# Designing a minibinder against a CBS domain-containing protein from Nitrososphaerota

Target sequence: MLQSSVKKPVSDIMSTKLETIRTSESAKEAAKKMLDKNVSSLVVVDDDGQAIGIVTERDITRGVCIHDVLSKEFKVHHLMTSPLSTIDPNLSVEMAANLMSQDKVRHLIVKEGDKTVGILTATNFIDYLNEQLDPMDPHARVLKTLKDEI

Starting binder: MKKYLKKMKKDLEKFKETKDPKHLKSFLENLGNVILEMPIDEDLIFKYFILLLKYLKIKDSDDPEELEEIAKEFEEILEALEKIEEKQ

The predicted pose of the binder on its target:
């Protein structure tokens, strides 16, 4: 089919290095790992290494501030988004964007069968769109600003 | 935001009259400015990404049906934003 031969798949733009954290670790440990790894989100795993959720800088900020508690006492399990929104790596980036819009999520776990193979984020879309645009295009400014705010 | 919505409405009218994709490009530039004025809204941001991806696909297209279909999507987002502005 012509459209499938031209479509950009999720696998071409996704991040394949997954930064993880266990459910029993604290918001403080999550924030430290995000800083150390220069990432804004972590894949939450259980003791078997299975991805069961996502935790973000936004989740930590909201959780710690709203509950007015010490970050070392607030568990990732209580902050994470679960269950995961997932997508097949062979589906198109447009279909992924539709799903993220509909589900109001910034992250999709990319799964091939039962295997987690990557993560798709708003940043991946911004980087992809910037590759398609002339650097002088006004949209490049909008995308750069969004990347800094996300 | 009101000034950008007026420009977006004009852009869409010009596109319907001319079928020239440059007017959809202008619409998207004004939409980007609306997004920058608003608090972060994931639904709106991903709709912007979707429309920009679709524009990049069709900017060289001659197919009137394809152009008309994308115009409906542009109109839908404008109407949604106009409702939000009216409630302010």

All structures and effects described here came from computation, and none was measured in an experiment.

## Trial 1: Leucine in place of Ile50

Ile50, in the binder's third helix, rested against the target's Ala97 and Asn98. With leucine there, predicted affinity increased, and this became the working design.

Leu50 touched the target's Glu94 and Asn98, while binder Leu53 gained contact with Val93 and Glu94. Leucine branches farther from the backbone than isoleucine, which may have let the helix settle more closely.

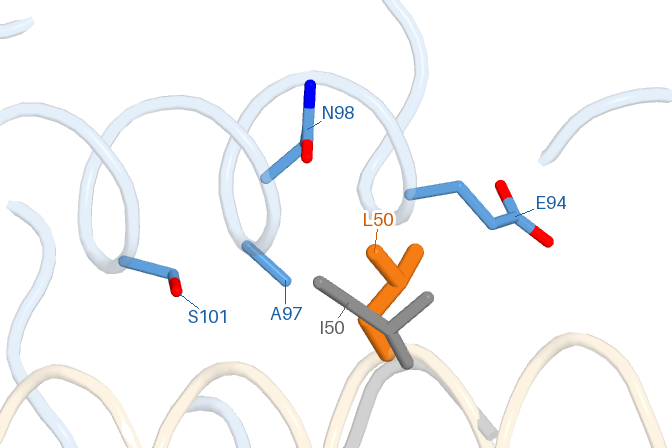
Leucine (orange) in place of Ile50 (gray), with target residues Glu94, Ala97, Asn98 and Ser101 in blue. Throughout, dashed lines are the polar contacts of just the one model drawn; the text counts only contacts that most of the models share.

## Trial 2: Asparagine in place of Leu50

The new Leu50 lay beside the target's Glu94 and Asn98. Exchanging it for asparagine left predicted binding essentially unchanged, and leucine stayed.

Asn50 formed a hydrogen bond to the backbone of Glu94, perhaps offsetting the lost packing. Asparagine branches at the same point as leucine, so shape may matter more here than hydrophobicity.

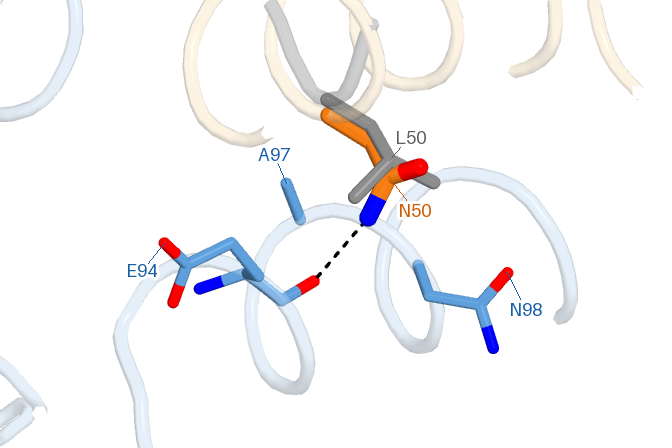
Asparagine in place of Leu50, near target Glu94, Ala97 and Asn98.

## Trial 3: Asparagine in place of Glu29

In the binder's second helix, Glu29 touched the target's Pro138 and His139, hydrogen-bonded to the latter, and sat near the like-charged Asp137. Asparagine made no real difference to predicted affinity and was not kept.

Asn29 escaped the repulsion and also bonded to His139, but lost contact with Pro138. These effects may have cancelled.

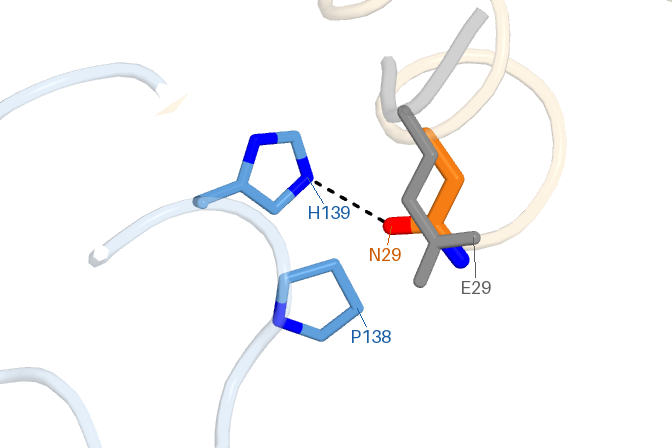
Asparagine in place of Glu29, beside target Pro138 and His139.

## Trial 4: Asparagine in place of Leu52

Leu52, in the binder's third helix, lay against the target's Leu129 and His139. Predicted affinity decreased sharply with asparagine, so leucine remained.

Asn52 touched the same residues and even added a hydrogen bond to His139. Burying a polar amide against Leu129 probably cost more in lost hydration than that bond repaid.

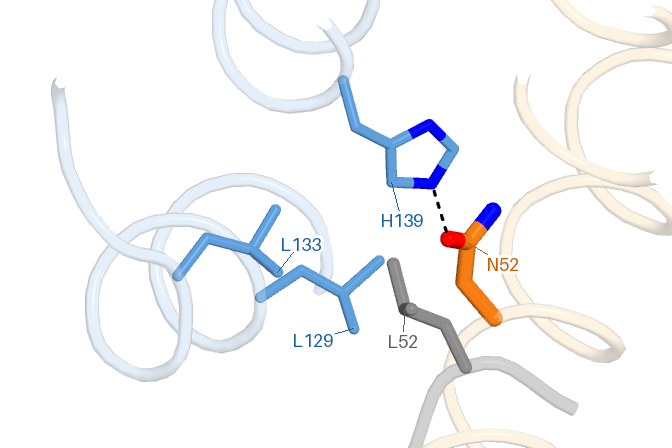
Asparagine in place of Leu52, with target Leu129, Leu133 and His139.

## Trial 5: Valine in place of Leu53

The binder's Leu53 reached into a largely hydrophobic patch formed by the target's Val93, Glu94, Phe125, Tyr128 and Leu129. Valine was expected to reduce affinity greatly and was set aside.

Val53 kept most of these neighbors but traded Val93 for Ala97, and contacts shifted as far away as binder Asp43. The shorter, β-branched side chain probably filled the site poorly and disturbed the seating of the helix.

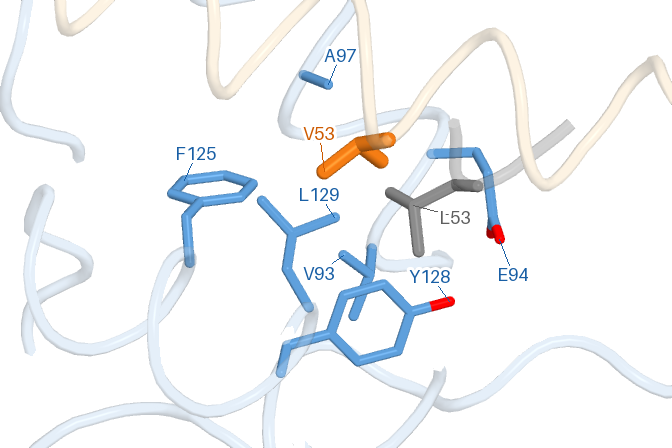
Valine in place of Leu53, among target Val93, Glu94, Ala97, Phe125, Tyr128 and Leu129.

## Trial 6: Glycine in place of Asp43

Near the start of the binder's third helix, Asp43 touched the target's Lys104 and made both side-chain and backbone hydrogen bonds with Ser101. Predicted binding improved with glycine, which joined Leu50 in the working design.

Gly43 kept only the backbone hydrogen bond to Ser101, so the contacts do not explain the gain. Possibly the aspartate crowded this spot or was costly to strip of water.

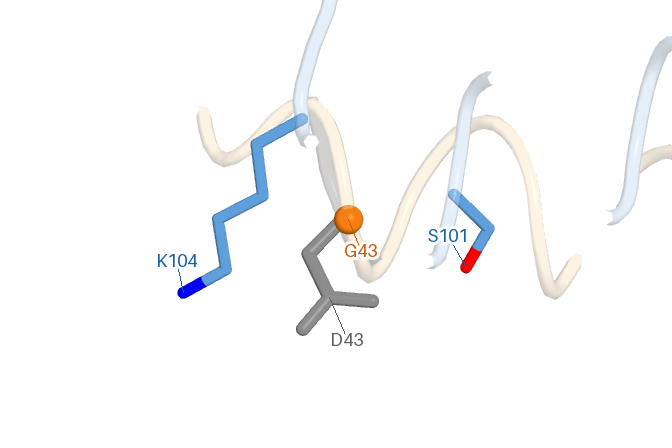
Glycine in place of Asp43, near target Ser101 and Lys104.

## Trial 7: Arginine in place of Pro39

Pro39 sat in the loop before the binder's third helix, with no consistent target contact. Arginine there decreased predicted affinity, and proline was retained.

Arg39 found no lasting partner either, and binder Ile45 lost contact with the target's Leu146. Proline's rigid ring may help the loop position the helix that follows.

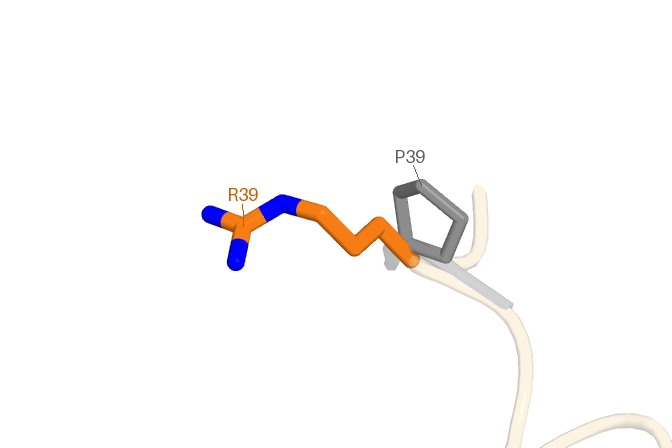
Arginine in place of Pro39, with no target residue close enough to be drawn.

## Trial 8: Valine in place of Ile45

Ile45, in the binder's third helix, leaned on the target's Leu146. Predicted binding was about the same with valine, and the working design kept isoleucine.

Val45 still reached Leu146, suggesting that isoleucine's extra carbon added little.

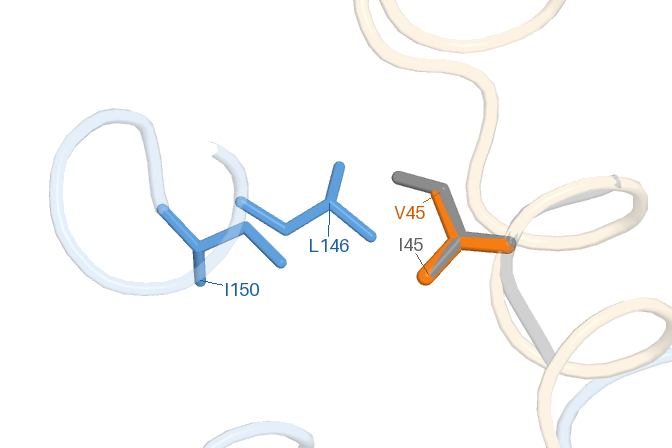
Valine in place of Ile45, near target Leu146 and Ile150.

## Trial 9: Glutamine in place of Phe46

The ring of the binder's Phe46 nestled among the target's Met100, Ser101, Ala122 and Phe125. Glutamine brought a large decrease in predicted affinity and was dropped.

Gln46 held on to Met100 and Ser101 but lost Ala122 and Phe125. A slender polar side chain probably could not replace the broad nonpolar surface of the ring.

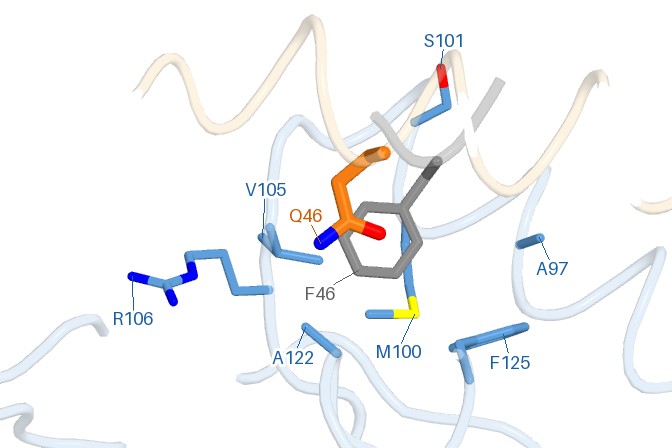
Glutamine in place of Phe46, with target residues including Met100, Ser101, Ala122 and Phe125.

## Trial 10: Arginine in place of Lys9

Lys9, in the binder's first helix, made no persistent contact with the target. Arginine left predicted affinity much as it was and was not adopted.

Arg9 also stayed clear of the target. Exchanging positive side chains away from the interface presumably mattered little, despite small contact shifts elsewhere.

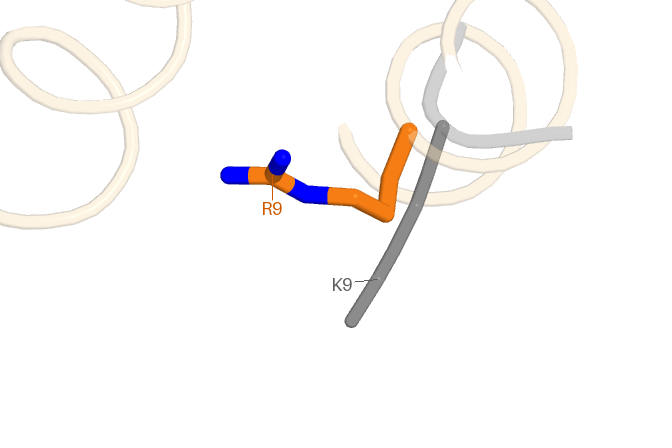
Arginine in place of Lys9, with no target residue near enough to be drawn.

## Trial 11: Lysine in place of Ile40

From the binder's loop, Ile40 only grazed the target's Arg106 and Glu149. With lysine, predicted binding was effectively unchanged, so isoleucine stayed.

Lys40 lay against the target's Leu146 and formed a salt bridge with Glu149. Such pairs at the edge of an interface compete with water, which may explain the lack of benefit.

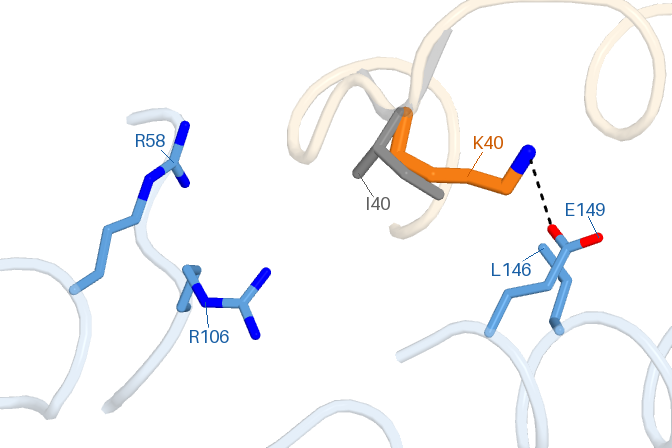
Lysine in place of Ile40, near target Arg58, Arg106, Leu146 and Glu149.

## Trial 12: Phenylalanine in place of Tyr48

Tyr48, in the binder's third helix, hydrogen-bonded to the target's His139 and touched His139, Val142 and Leu146. Phenylalanine was expected neither to enhance nor to reduce affinity appreciably, and tyrosine remained.

Phe48 lost the hydrogen bond and the Leu146 contact but still met His139 and Val142. The hydroxyl therefore seemed dispensable.

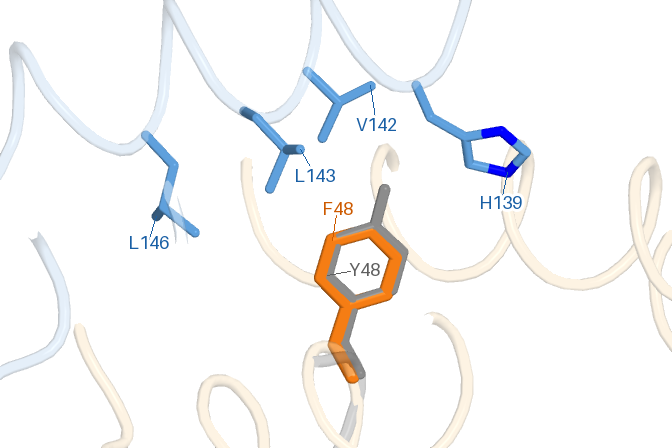
Phenylalanine in place of Tyr48, with target His139, Val142, Leu143 and Leu146.

## Trial 13: Histidine in place of Phe49

The binder's Phe49 was surrounded by the target's Ala122, Phe125, Ile126, Leu129 and Leu143. Predicted binding was greatly reduced with histidine, and phenylalanine stayed.

The complex could not be modelled reliably, so the contacts of His49 were unknown. A smaller ring with polar nitrogens was probably ill suited to so hydrophobic a pocket.

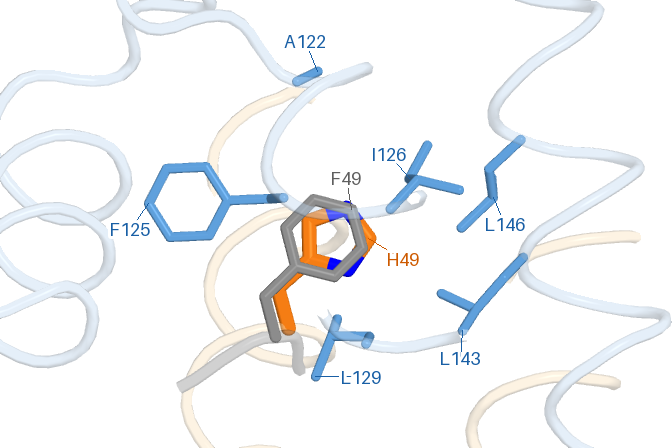
Histidine in place of Phe49, with target Ala122, Phe125, Ile126, Leu129, Leu143 and Leu146.

## Trial 14: Aspartate in place of Glu29

The binder's Glu29 still touched the target's Pro138 and His139, close to Asp137. Shortening it to aspartate had little effect on predicted affinity, and glutamate was kept.

Asp29 hydrogen-bonded to His139 and remained near the negative charge of Asp137. Together with the asparagine result, this suggested that neither length nor charge was critical among these polar residues.

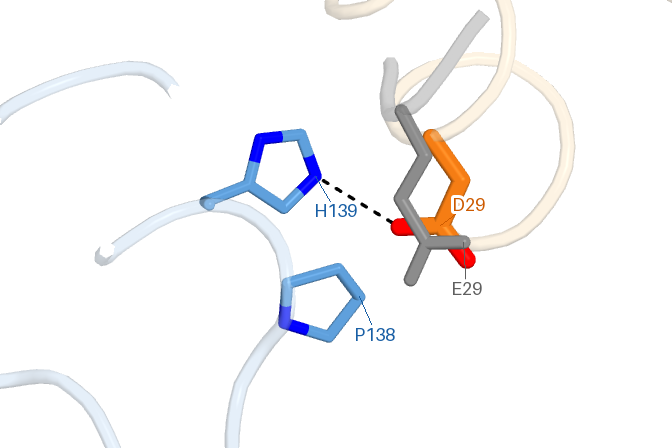
Aspartate in place of Glu29, beside target Pro138 and His139.

## Trial 15: Methionine in place of Leu52

The binder's Leu52 again lay against the target's Leu129 and His139. Predicted binding held steady with methionine, which was not carried forward.

Met52 preserved those contacts and reached the target's Leu133, while binder Leu56 lost touch with it. Since methionine was tolerated and asparagine was not, the site appeared to need a sizeable nonpolar side chain.

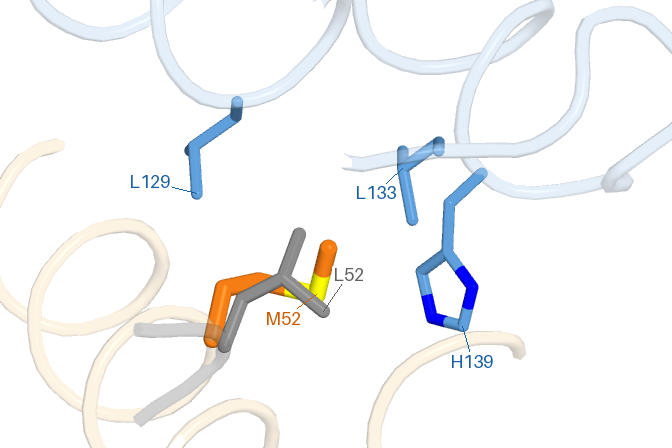
Methionine in place of Leu52, with target Leu129, Leu133 and His139.

## Trial 16: Tyrosine in place of Lys25

Lys25, in the binder's second helix, formed a salt bridge with the target's Asp137. Tyrosine was expected to enhance affinity and entered the working design.

Tyr25 lay against Asp137 and His139, hydrogen-bonding to Asp137 and making a backbone hydrogen bond with His139. The ring probably covered this surface better than a flexible lysine while keeping a polar link. Binder Glu29 also no longer sat close to Asp137, though trial 3 suggested that easing this repulsion was not enough by itself.

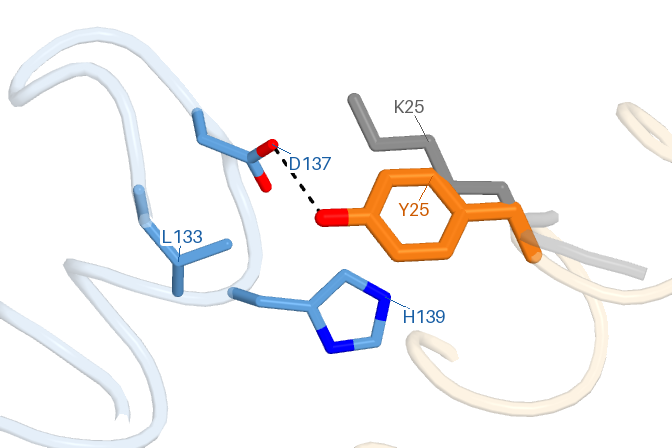
Tyrosine in place of Lys25, near target Leu133, Asp137 and His139.

## The final design

The best design combined tyrosine in place of Lys25, glycine in place of Asp43 and leucine in place of Ile50. Its predicted binding was greatly improved over the starting binder, and its interface was modelled with confidence.

Final binder: MKKYLKKMKKDLEKFKETKDPKHLYSFLENLGNVILEMPIDEGLIFKYFLLLLKYLKIKDSDDPEELEEIAKEFEEILEALEKIEEKQ

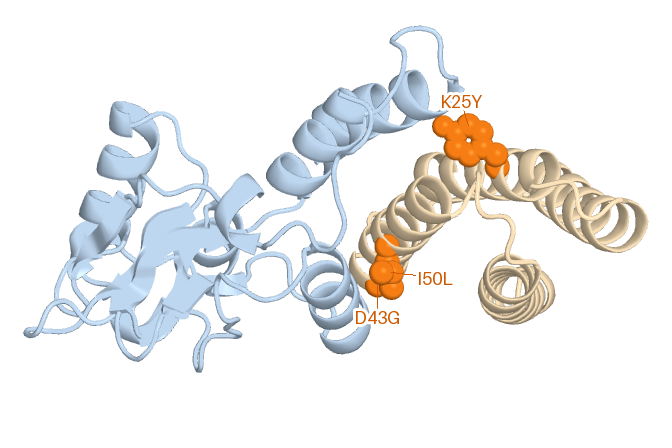
The final complex, with the target in pale blue, the binder in pale orange and the side chains that differ from the start as orange spheres.

## What this target wants from a binder

The predictions favored a hydrophobic face on the binder's third helix, carried by Phe46, Phe49, Leu52 and Leu53. Phenylalanine suited position 46, against the target's Met100, Ala122 and Phe125, and position 49, in the pocket lined by Phe125, Ile126, Leu129 and Leu143. Position 52 took leucine or methionine beside the target's Leu129, and position 53 favored the reach of leucine toward Val93.

Around that core, the predictions favored tyrosine at binder position 25, against the target's Asp137 and His139, and glycine at 43, beside its Ser101. At binder position 50, leucine was preferred to isoleucine, with asparagine about as good. Positions 29, 40, 45 and 48 tolerated the replacements tried, and an added salt bridge at the edge brought no clear predicted gain.

The replacements to avoid, by these predictions, were polar side chains at binder positions 46, 49 and 52, even when they offered a hydrogen bond, a shorter side chain such as valine at 53, and arginine in place of the loop's Pro39.